Antibody substitutions against a Belnapia DUF6894 protein

The target is a DUF6894 domain-containing protein from Belnapia, possibly a single domain of it: MPRFYFHLRDDAGLVRDPEGSELPDLDAARAEALADARSLVAEWLRMGQVVDGRRFEIADEAGQVLAVIPLRDVLKLPEE

The site spans strands and loops that offer charged side chains and exposed backbone. The starting binder is an antibody Fv: VH: QVQLQESGAEVMKPGASVKISCKATGYTISGFRMEWVKQRPGHGLEWIGEINAETGEAYYNEKFKGKATFTADTSSNTAYMQLSSLTSEDSAVYYCARYSRPGTYWGQGTTLTVSS VL: DIELTQSPATLSVTPGDSVSLSCRASQSVSKSLHWYQQKSHESPRLLIKYATELMSGIPSRFSGSGSGTDFTLSINSVETEDFGMYFCQQDLRSPVTFGGGTKLEIK

Folding the sequences together gives this model.
């Protein structure tokens, strides 16, 4: 199975994933990134913190950035 | 075979600007980050920053904000770094580099000399 | 910024000696610490990635150890081709930072 790396990008810089995860395809990697993002955002909300502009950069072994997943994309709010 | 070929050595006067190129062969730069590193004798290596060659998004070491500007041209498979308002402190060898899990690819270096 | 402190600054040895070079990080970089060799007028050459993983084509006399904040590059039985500069690099967190280097020179 291919290996995907989930780097966390914010305005201050990049925190790189040194291990990665073996997943069957990019769709599975996107799903894992969204699951991780939900956990992080849930913790921020519980602590009363701002959901900022952090995002996951999903990369392959060669370092190619295959997808960018903003953490705020997990928020489902009624339209006002 | 991945190779990064930088433009040739430059001799510049203080206050000028210079644009260093980094042409990639053996892969397409779109979707990859290109990193830039400065090396002065006796000062070691300093990471200048990186650019995503597809989106044009650039991220700079705070020390180099306002000094360096990154661009990329996917049609020519070439990344660029512009250095502005040159001073003698900018005299150095500049490398482009591409991160890869099996290893990191480096350009051959561009020597910049700023005569004051 | 994560500061990397290399020691010693200079290491003078006779070929055949075994040496260890130290790199200490100001905060944990986990295993995201890499070792480069640089000879005069050349680009840096990656020797060891992720603290311990020897790159293809690098002689087995080179080895790396450590995790977190304390890292060591070891050269068993230094050869004349090994003289030059050695840098550690962390890339766990931007900005990517390098150690000041250790010069390995002939005694």
């Amino acid at each position: 199975m291919p290996r995907f790396y989930f780097h966390l990008r914010d305005d201050a810089g990049l925190v790189r994933d040194p291990e990665g995860s073996e997943l069957p395809d990019l769709d599975a990697a996107r799903a894992e990134a969204l699951a991780d993002a939900r956990s992080l955002v849930a913790e921020w909300l519980r602590m009363g913190q701002v959901v900022d502009g952090r995002r996951f950069e999903i990369a392959d072994e060669a370092g190619q950035v295959l997808a960018v997943i903003p953490l705020r994309d997990v928020l489902k709010l009624p339209e006002e | 075979q991945v190779q990064l070929q930088e433009s040739g050595a430059e001799v510049m006067k203080p206050g000028a600007s210079v644009k260093i190129s980094c042409k990639a062969t053996g892969y397409t730069i779109s979707g990859f980050r290109m990193e830039w590193v400065k090396q002065r004798p006796g000062h070691g290596l300093e990471w200048i920053g990186e650019i995503n060659a597809e989106t044009g998004e650039a991220y700079y070491n705070e020390k180099f904000k306002g000094k360096a500007t990154f661009t990329a041209d996917t049609s020519s498979n070439t990344a660029y770094m512009q250095l502005s308002s040159l001073t003698s402190e900018d005299s150095a060898v500049y490398y482009c580099a591409r991160y890869s899990r099996p290893g990191t690819y480096w350009g051959q270096g561009t020597t910049l000399t700023v005569s004051s | 910024d994560i500061e990397l402190t290399q020691s010693p600054a200079t290491l003078s040895v006779t070929p055949g000696d075994s040496v260890s070079l130290s790199c200490r990080a100001s905060q944990s970089v986990s295993k995201s610490l890499h070792w480069y060799q640089q000879k005069s007028h050349e680009s840096p050459r990656l020797l060891i990635k992720y603290a311990t993983e020897l790159m293809s084509g690098i002689p087995s006399r080179f080895s790396g150890s450590g995790s977190g904040t304390d890292f060591t590059l070891s050269i068993n039985s230094v050869e004349t081709e090994d003289f030059g500069m050695y840098f550690c690099q962390q890339d766990l967190r931007s900005p990517v930072t390098f150690g000041g280097g250790t010069k390995l020179e002939i005694k």

Numbering is sequential along each chain, not by an antibody scheme. The target's strands contribute Tyr5, Arg9, Gly13 to Val15, Arg55 and Glu57, while its loops contribute Arg16, Pro18, Glu19 and Glu61 to Val65. All structures and binding effects here are computed rather than measured, and may be mistaken.

Problem 1. With heavy-chain F32Y, R33Y and S100G, would the binder hold the target more firmly?

Solution. Yes, far more firmly by prediction, and this becomes the working design. Heavy-chain Arg33 pairs with target Glu57 but lies near the like charges of target Arg9 and Arg16. Tyrosine instead hydrogen-bonds to target Arg9 and Glu57 and packs against both and Val65, plausibly removing repulsion while filling the site. Heavy-chain Tyr32 keeps phenylalanine's contacts with target Ala62 to Gln64, and heavy-chain position 100 stays peripheral. No substitution's contribution is isolated.

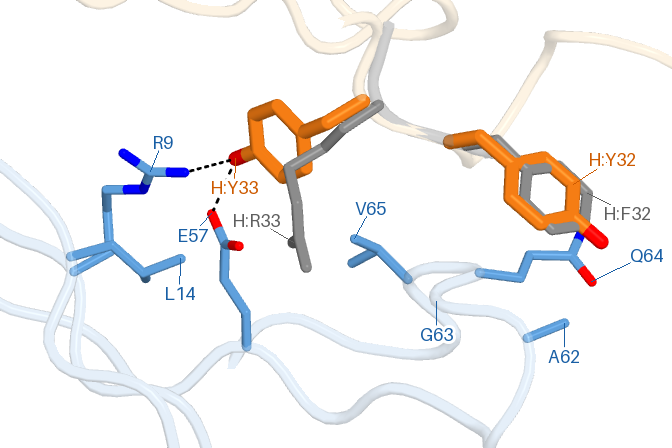
Heavy-chain R33Y and F32Y, old side chains gray and new orange, with target Arg9, Glu57 and Ala62 to Val65 in blue. The close-ups each come from a single predicted structure, whose polar contacts are dashed; some don't hold up in repeat predictions, and the text doesn't count them.

Problem 2. Say whether heavy-chain Y32N and Y33S hurt or help binding.

Solution. They hurt predicted binding greatly. The complex cannot be modelled reliably, but both side chains are probably too small to replace the rings lying against the target's Ala62 to Val65 loop, Arg9 and Glu57.

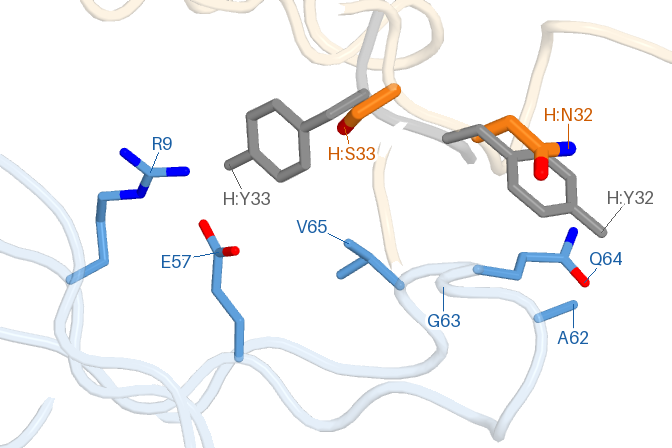
Heavy-chain Y33S and Y32N, overlaid on the earlier pose, with target Arg9, Glu57 and Ala62 to Val65.

Problem 3. Report the expected outcome of heavy-chain Y59D and R98S relative to the working design.

Solution. Binding is expected to be severely impaired, and no dependable pose emerges. Heavy-chain Tyr59 rests on target Arg9 and hydrogen-bonds to target Arg55, whereas heavy-chain Arg98 only grazes target Ala62. Aspartate complements those target arginines in charge but may lack the ring's reach and surface.

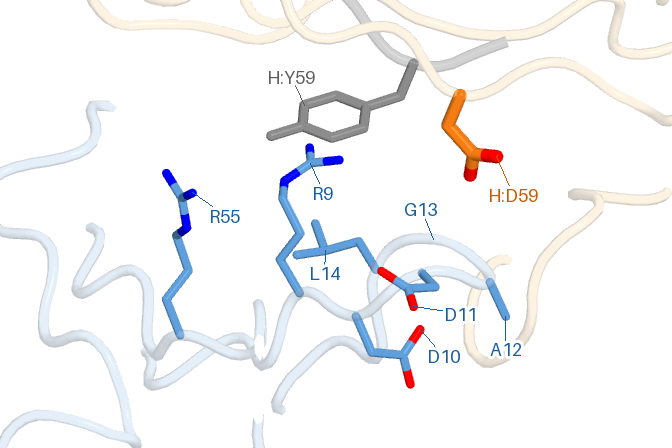
Heavy-chain Y59D with target Arg9, Leu14 and Arg55.

Problem 4. What happens to binding with light-chain Y50M and S94W?

Solution. Predicted binding gets much weaker. Methionine preserves the packing against target Pro18. Tryptophan touches more of the target but gives up serine's hydrogen bonds to the target Leu14 backbone, and heavy-chain Glu50 loses its salt bridge to target Arg16. Added bulk seems a poor exchange for these polar links.

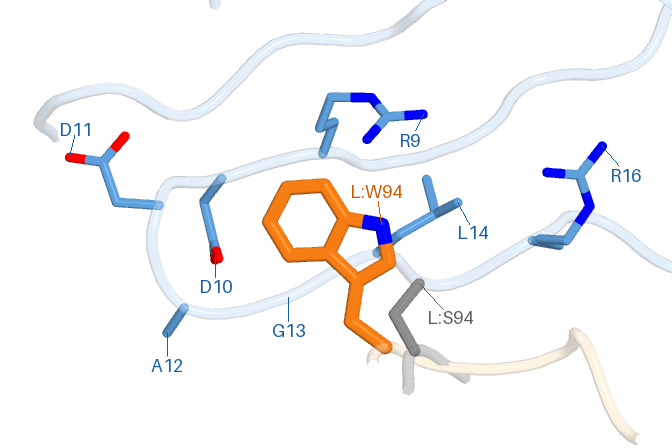
Light-chain S94W with target Arg9 to Leu14 and Arg16.

Problem 5. How do heavy-chain E50L and R101M affect the thermodynamic favourability of binding?

Solution. Computed favourability goes down sharply, with the pose left uncertain. Leucine cannot reproduce the salt bridges from heavy-chain Glu50 to target Arg9 and Arg16, which may leave those charges poorly compensated. Replacing heavy-chain Arg101, which lies against target Glu61, could also contribute.

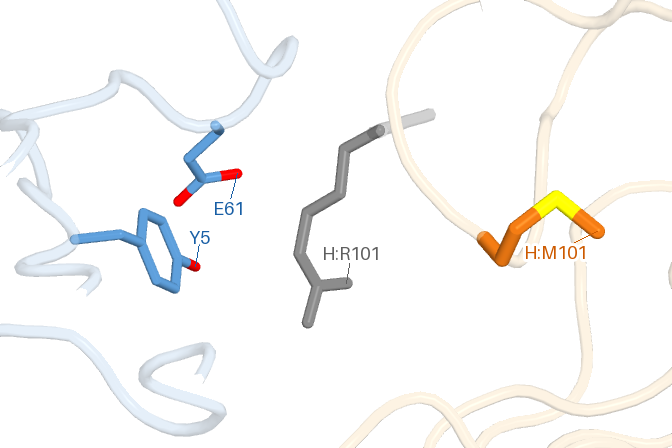
Heavy-chain R101M, overlaid on the earlier pose, with target Tyr5 and Glu61.

Problem 6. Will the target be bound less tightly after heavy-chain Y59E with light-chain S32R and R93I?

Solution. Yes, far less tightly in the prediction, which offers no trustworthy structure. Glutamate removes the ring against target Arg9, light-chain Arg32 adds bulk near target Pro18, and light-chain Ile93 replaces a side chain resting on target Val15. Again an acid at heavy-chain position 59 accompanies a loss, though the causes cannot be separated.

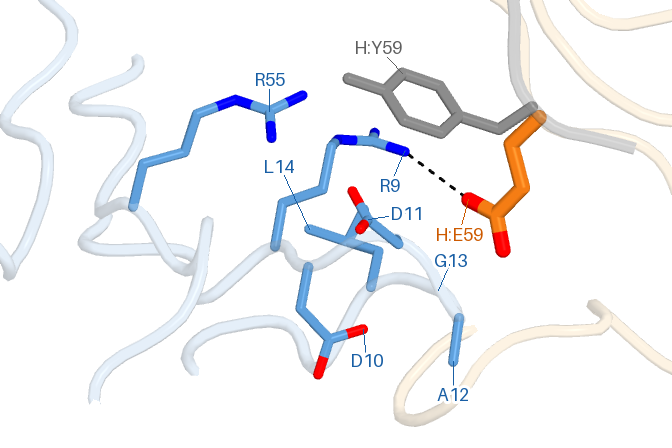
Heavy-chain Y59E with target Arg9, Leu14 and Arg55.

Problem 7. Would heavy-chain Y33L with light-chain D91P give a firmer hold?

Solution. No, the predicted hold is much looser, and its geometry is unresolved. Leucine lacks tyrosine's hydroxyl for bonding to target Arg9 and Glu57. Proline may distort the loop where the backbone of light-chain Asp91 hydrogen-bonds to target Arg16.

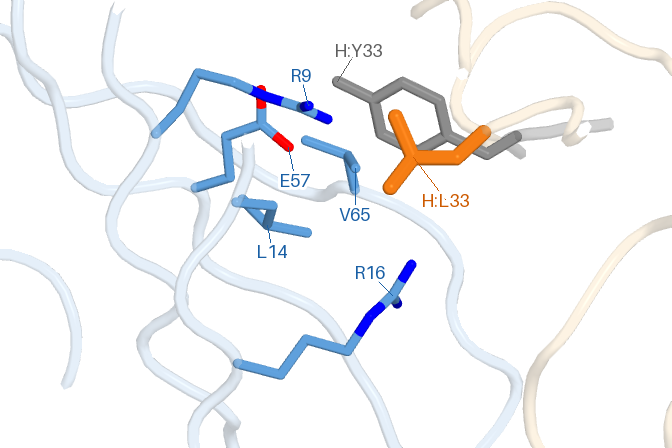
Heavy-chain Y33L with target Arg9, Glu57 and Val65.

Problem 8. Say whether light-chain S32F, S94Y and V96L hurt or help.

Solution. They hurt modelled binding badly. New contacts do form: phenylalanine meets target Arg16 and Pro18, tyrosine hydrogen-bonds to target Arg9, and light-chain Asp91 replaces heavy-chain Glu50 as the salt-bridge partner of target Arg16. However, light-chain positions 92 to 94 lose their contacts along target Leu14 to Arg16, and light-chain Leu96 makes no lasting contact. Backbone pairing along that stretch appears to outweigh the gains.

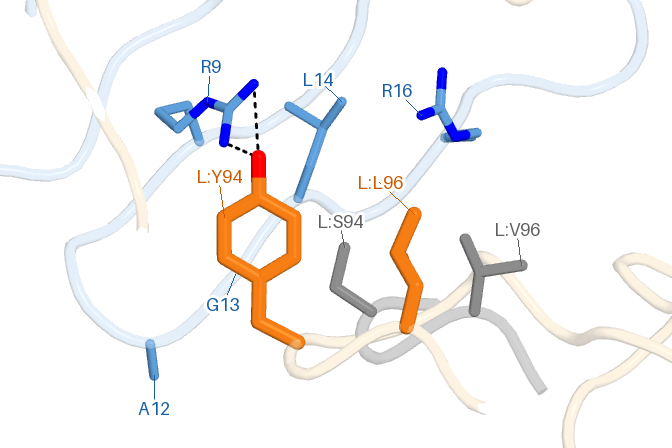
Light-chain S94Y and V96L with target Arg9, Gly13, Leu14 and Arg16.

Problem 9. Report the expected outcome of heavy-chain Y33I with light-chain M55E and S94L.

Solution. Expected binding is greatly impaired. Isoleucine retains only the packing against target Val65. Leucine keeps the backbone pairing with target Leu14 but loses serine's side-chain hydrogen bond, and light-chain Glu55 has no stable contact. Light-chain Asp91 trades its backbone bond to target Arg16 for a salt bridge, while heavy-chain Glu57 approaches target Glu57. Lost hydrogen bonds and repulsion may both count.

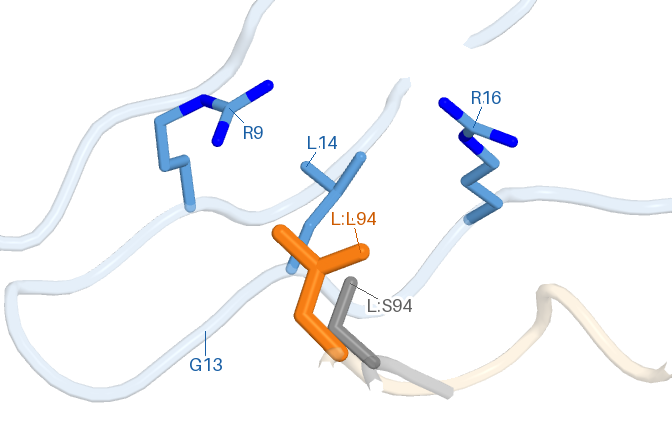
Light-chain S94L with target Arg9, Gly13, Leu14 and Arg16.

Problem 10. What happens if we go with heavy-chain G31T and light-chain L92G?

Solution. Computed binding weakens greatly, without a settled pose. Both original residues make backbone hydrogen bonds, heavy-chain Gly31 to target Val65 and light-chain Leu92 to target Arg16. Threonine may resist a shape that glycine allows, while the new glycine may loosen its own loop.

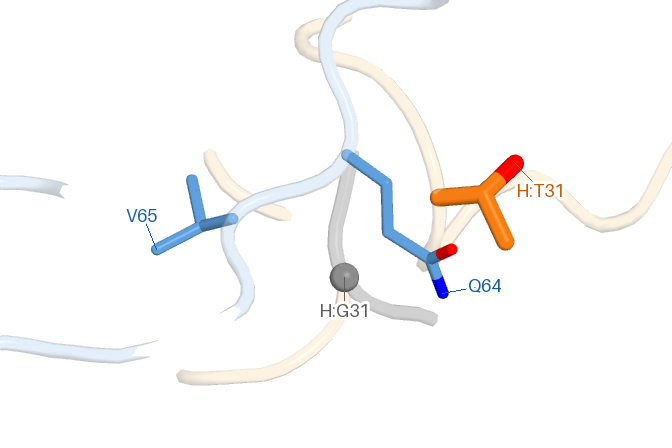
Heavy-chain G31T, overlaid on the earlier pose, with target Gln64 and Val65.

Problem 11. How is the favourability of binding affected by heavy-chain Y33N and G100S with light-chain S94T?

Solution. It is predicted to go down. Threonine preserves the hydrogen bonds to target Leu14, serine packs against target Ala62, and heavy-chain Glu35 gains a salt bridge to target Arg16. Asparagine, however, scarcely reaches target Arg9, Glu57 and Val65, which offers a likely explanation.

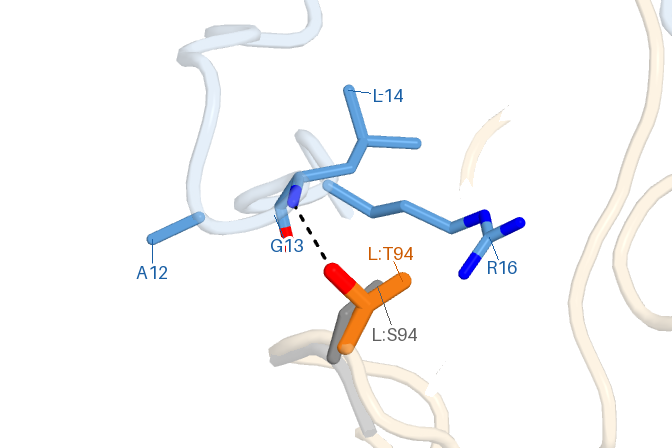
Light-chain S94T with target Ala12, Gly13, Leu14 and Arg16.

Problem 12. Will binding be less tight after heavy-chain Y33I with light-chain S30Y and S94T?

Solution. Yes, it is modelled as less tight. Light-chain Tyr30 finds no steady partner, and threonine again maintains the bonds to target Leu14. Isoleucine touches target Val65 but not Arg9 or Glu57, suggesting that hydrophobic packing alone is insufficient here.

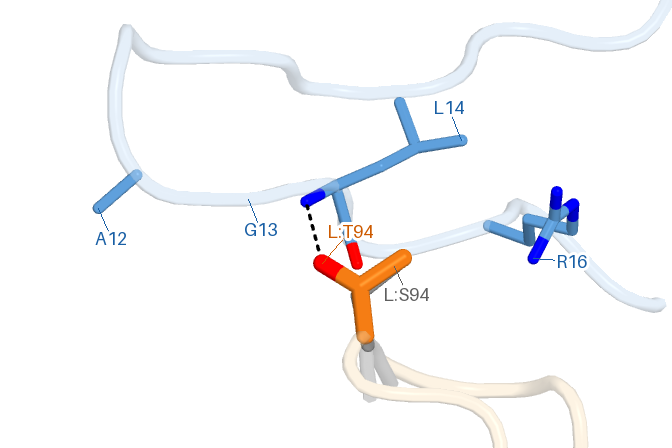
Light-chain S94T beside target Ala12 to Leu14 and Arg16.

Problem 13. Would heavy-chain Y33F with light-chain D91R hold the target more firmly?

Solution. No, far less firmly by prediction, and the arrangement is uncertain. Phenylalanine keeps the ring but drops the hydroxyl serving target Arg9 and Glu57, while arginine puts positive charge beside target Arg16. Either could be costly, so this design does not isolate the hydroxyl's value.

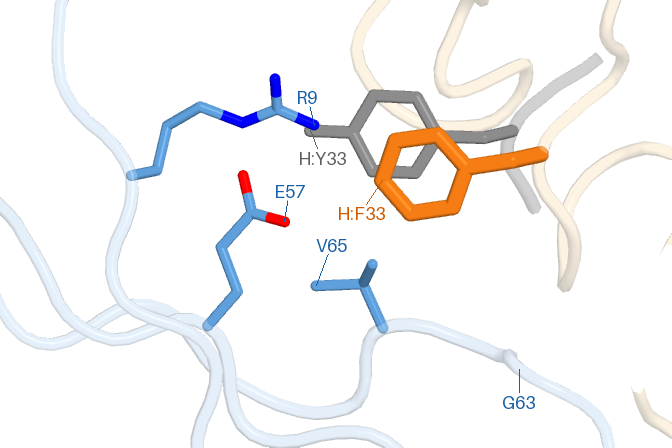
Heavy-chain Y33F, overlaid on the earlier pose, with target Arg9, Glu57 and Val65.

Problem 14. Do heavy-chain Y33D and R98D hurt or help?

Solution. They hurt predicted binding severely, leaving no reliable structure. Heavy-chain Asp33 lacks the ring and may repel target Glu57. Heavy-chain Arg98 hardly contacts the target, so reversing its charge might act through the antibody's own loop.

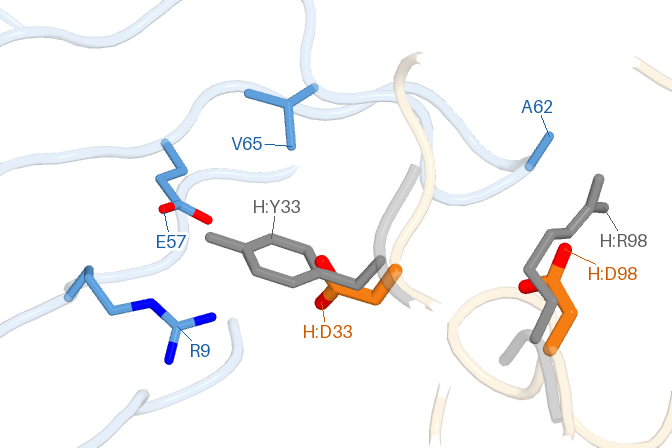
Heavy-chain Y33D and R98D, overlaid on the earlier pose, with target Arg9, Glu57, Ala62 and Val65.

Problem 15. Report the expected outcome of heavy-chain Y59P and R101G.

Solution. Binding is expected to be much impaired. Proline loses the hydrogen bond to target Arg55 and only brushes target Arg9, while glycine lets go of target Glu61. Heavy-chain Glu57 also nears the like charge of target Glu57. New contacts between heavy-chain Tyr99 and target Arg16 apparently cannot compensate.

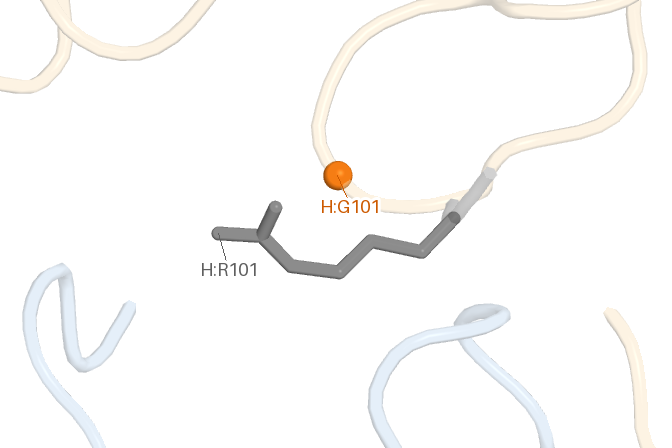
Heavy-chain R101G, with the old binder overlaid on the new pose and no target residue close enough to draw.

Problem 16. What happens to binding with heavy-chain R101H and light-chain S94T?

Solution. Predicted binding improves, and this becomes the working design. Histidine packs against target Tyr5 as well as Glu61, and threonine conserves the hydrogen bonds to target Leu14. The gain comes despite losing the backbone bond to target Glu61 and the salt bridge from heavy-chain Glu57 to target Arg55. A compact ring may suit the surface beside target Tyr5, but neither substitution is tested alone.

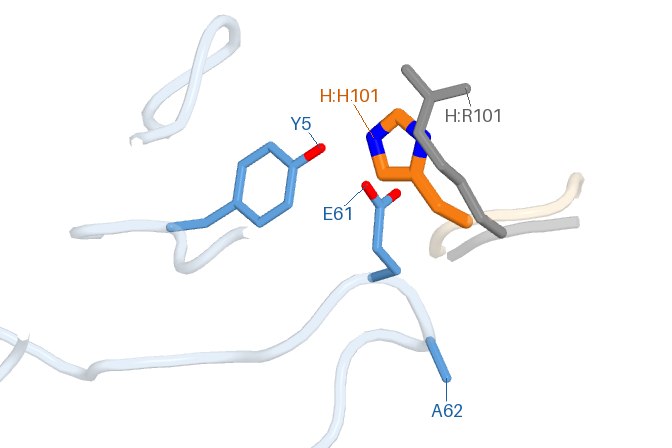
Heavy-chain R101H with target Tyr5, Glu61 and Ala62.

Problem 17. How do heavy-chain Y32T and light-chain L92R affect the favourability of binding?

Solution. Computed favourability goes down. Arginine keeps the backbone pairing with target Arg16 and adds a side-chain hydrogen bond there. Threonine, though, contacts only target Gln64, where tyrosine also covers Ala62 and Gly63. That lost packing may outweigh the new hydrogen bonds, including those from heavy-chain Ser30 and Arg98 to the same loop.

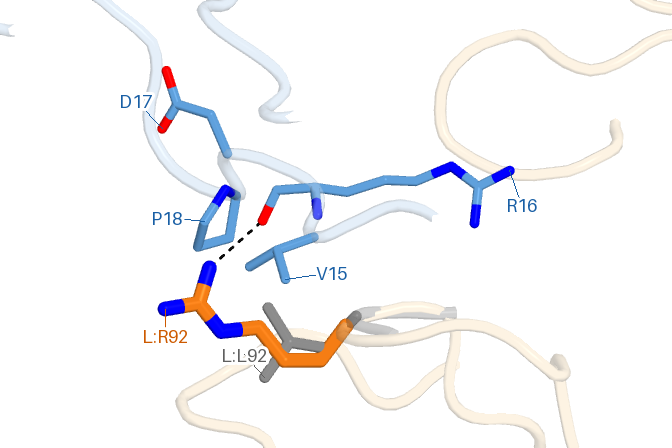
Light-chain L92R with target Val15 to Pro18.

Problem 18. Will the target be bound less tightly after heavy-chain Y99F and P102A?

Solution. No, more tightly by prediction, and both substitutions are kept. Unlike proline, alanine has a backbone NH, and it now packs against target Glu61 and forms a backbone hydrogen bond with it. Heavy-chain His101 also gains a hydrogen bond to target Tyr5, while heavy-chain Phe99 stays marginal. The new bonds plausibly explain the gain, although Y99F may contribute.

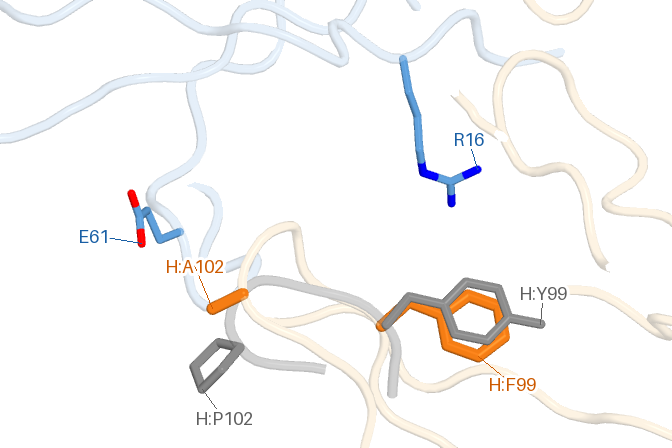
Heavy-chain Y99F and P102A with target Arg16 and Glu61.

Design 18 is the best overall and is predicted to bind far better than the start, with a confidently modelled interface. It carries heavy-chain F32Y, R33Y, Y99F, S100G, R101H and P102A, plus light-chain S94T: VH: QVQLQESGAEVMKPGASVKISCKATGYTISGYYMEWVKQRPGHGLEWIGEINAETGEAYYNEKFKGKATFTADTSSNTAYMQLSSLTSEDSAVYYCARFGHAGTYWGQGTTLTVSS VL: DIELTQSPATLSVTPGDSVSLSCRASQSVSKSLHWYQQKSHESPRLLIKYATELMSGIPSRFSGSGSGTDFTLSINSVETEDFGMYFCQQDLRTPVTFGGGTKLEIK

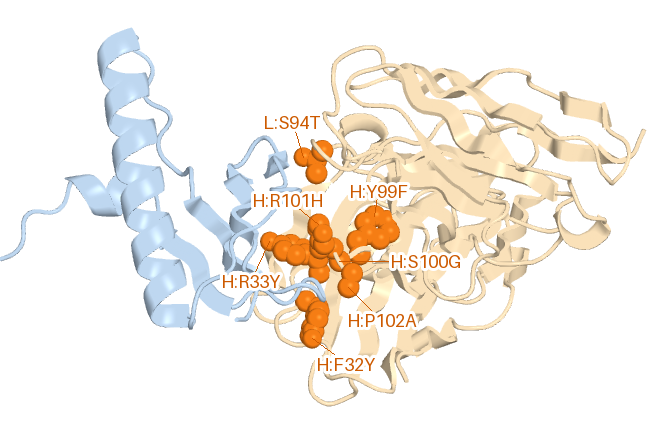
The final complex, target pale blue and binder pale orange, with side chains that differ from the start as orange spheres.

The predictions favour tyrosines at heavy-chain positions 33 and 59, combining packing with hydrogen bonds around target Arg9, Arg55 and Glu57, and heavy-chain Glu50 to balance target Arg9 and Arg16. Along the target's Glu61 to Val65 loop, they favour heavy-chain Gly31, an aromatic ring at heavy-chain position 32, and heavy-chain His101 followed by alanine. Light-chain positions 91 to 94 do best when they preserve backbone bonding to target Leu14 and Arg16, ending in a small hydroxyl side chain.

Because the substitutions come in groups, these preferences are inferences. The predictions argue against bulk at light-chain position 94, extra positive charge facing the target's arginines, and trading interface tyrosines for small, aliphatic or acidic side chains.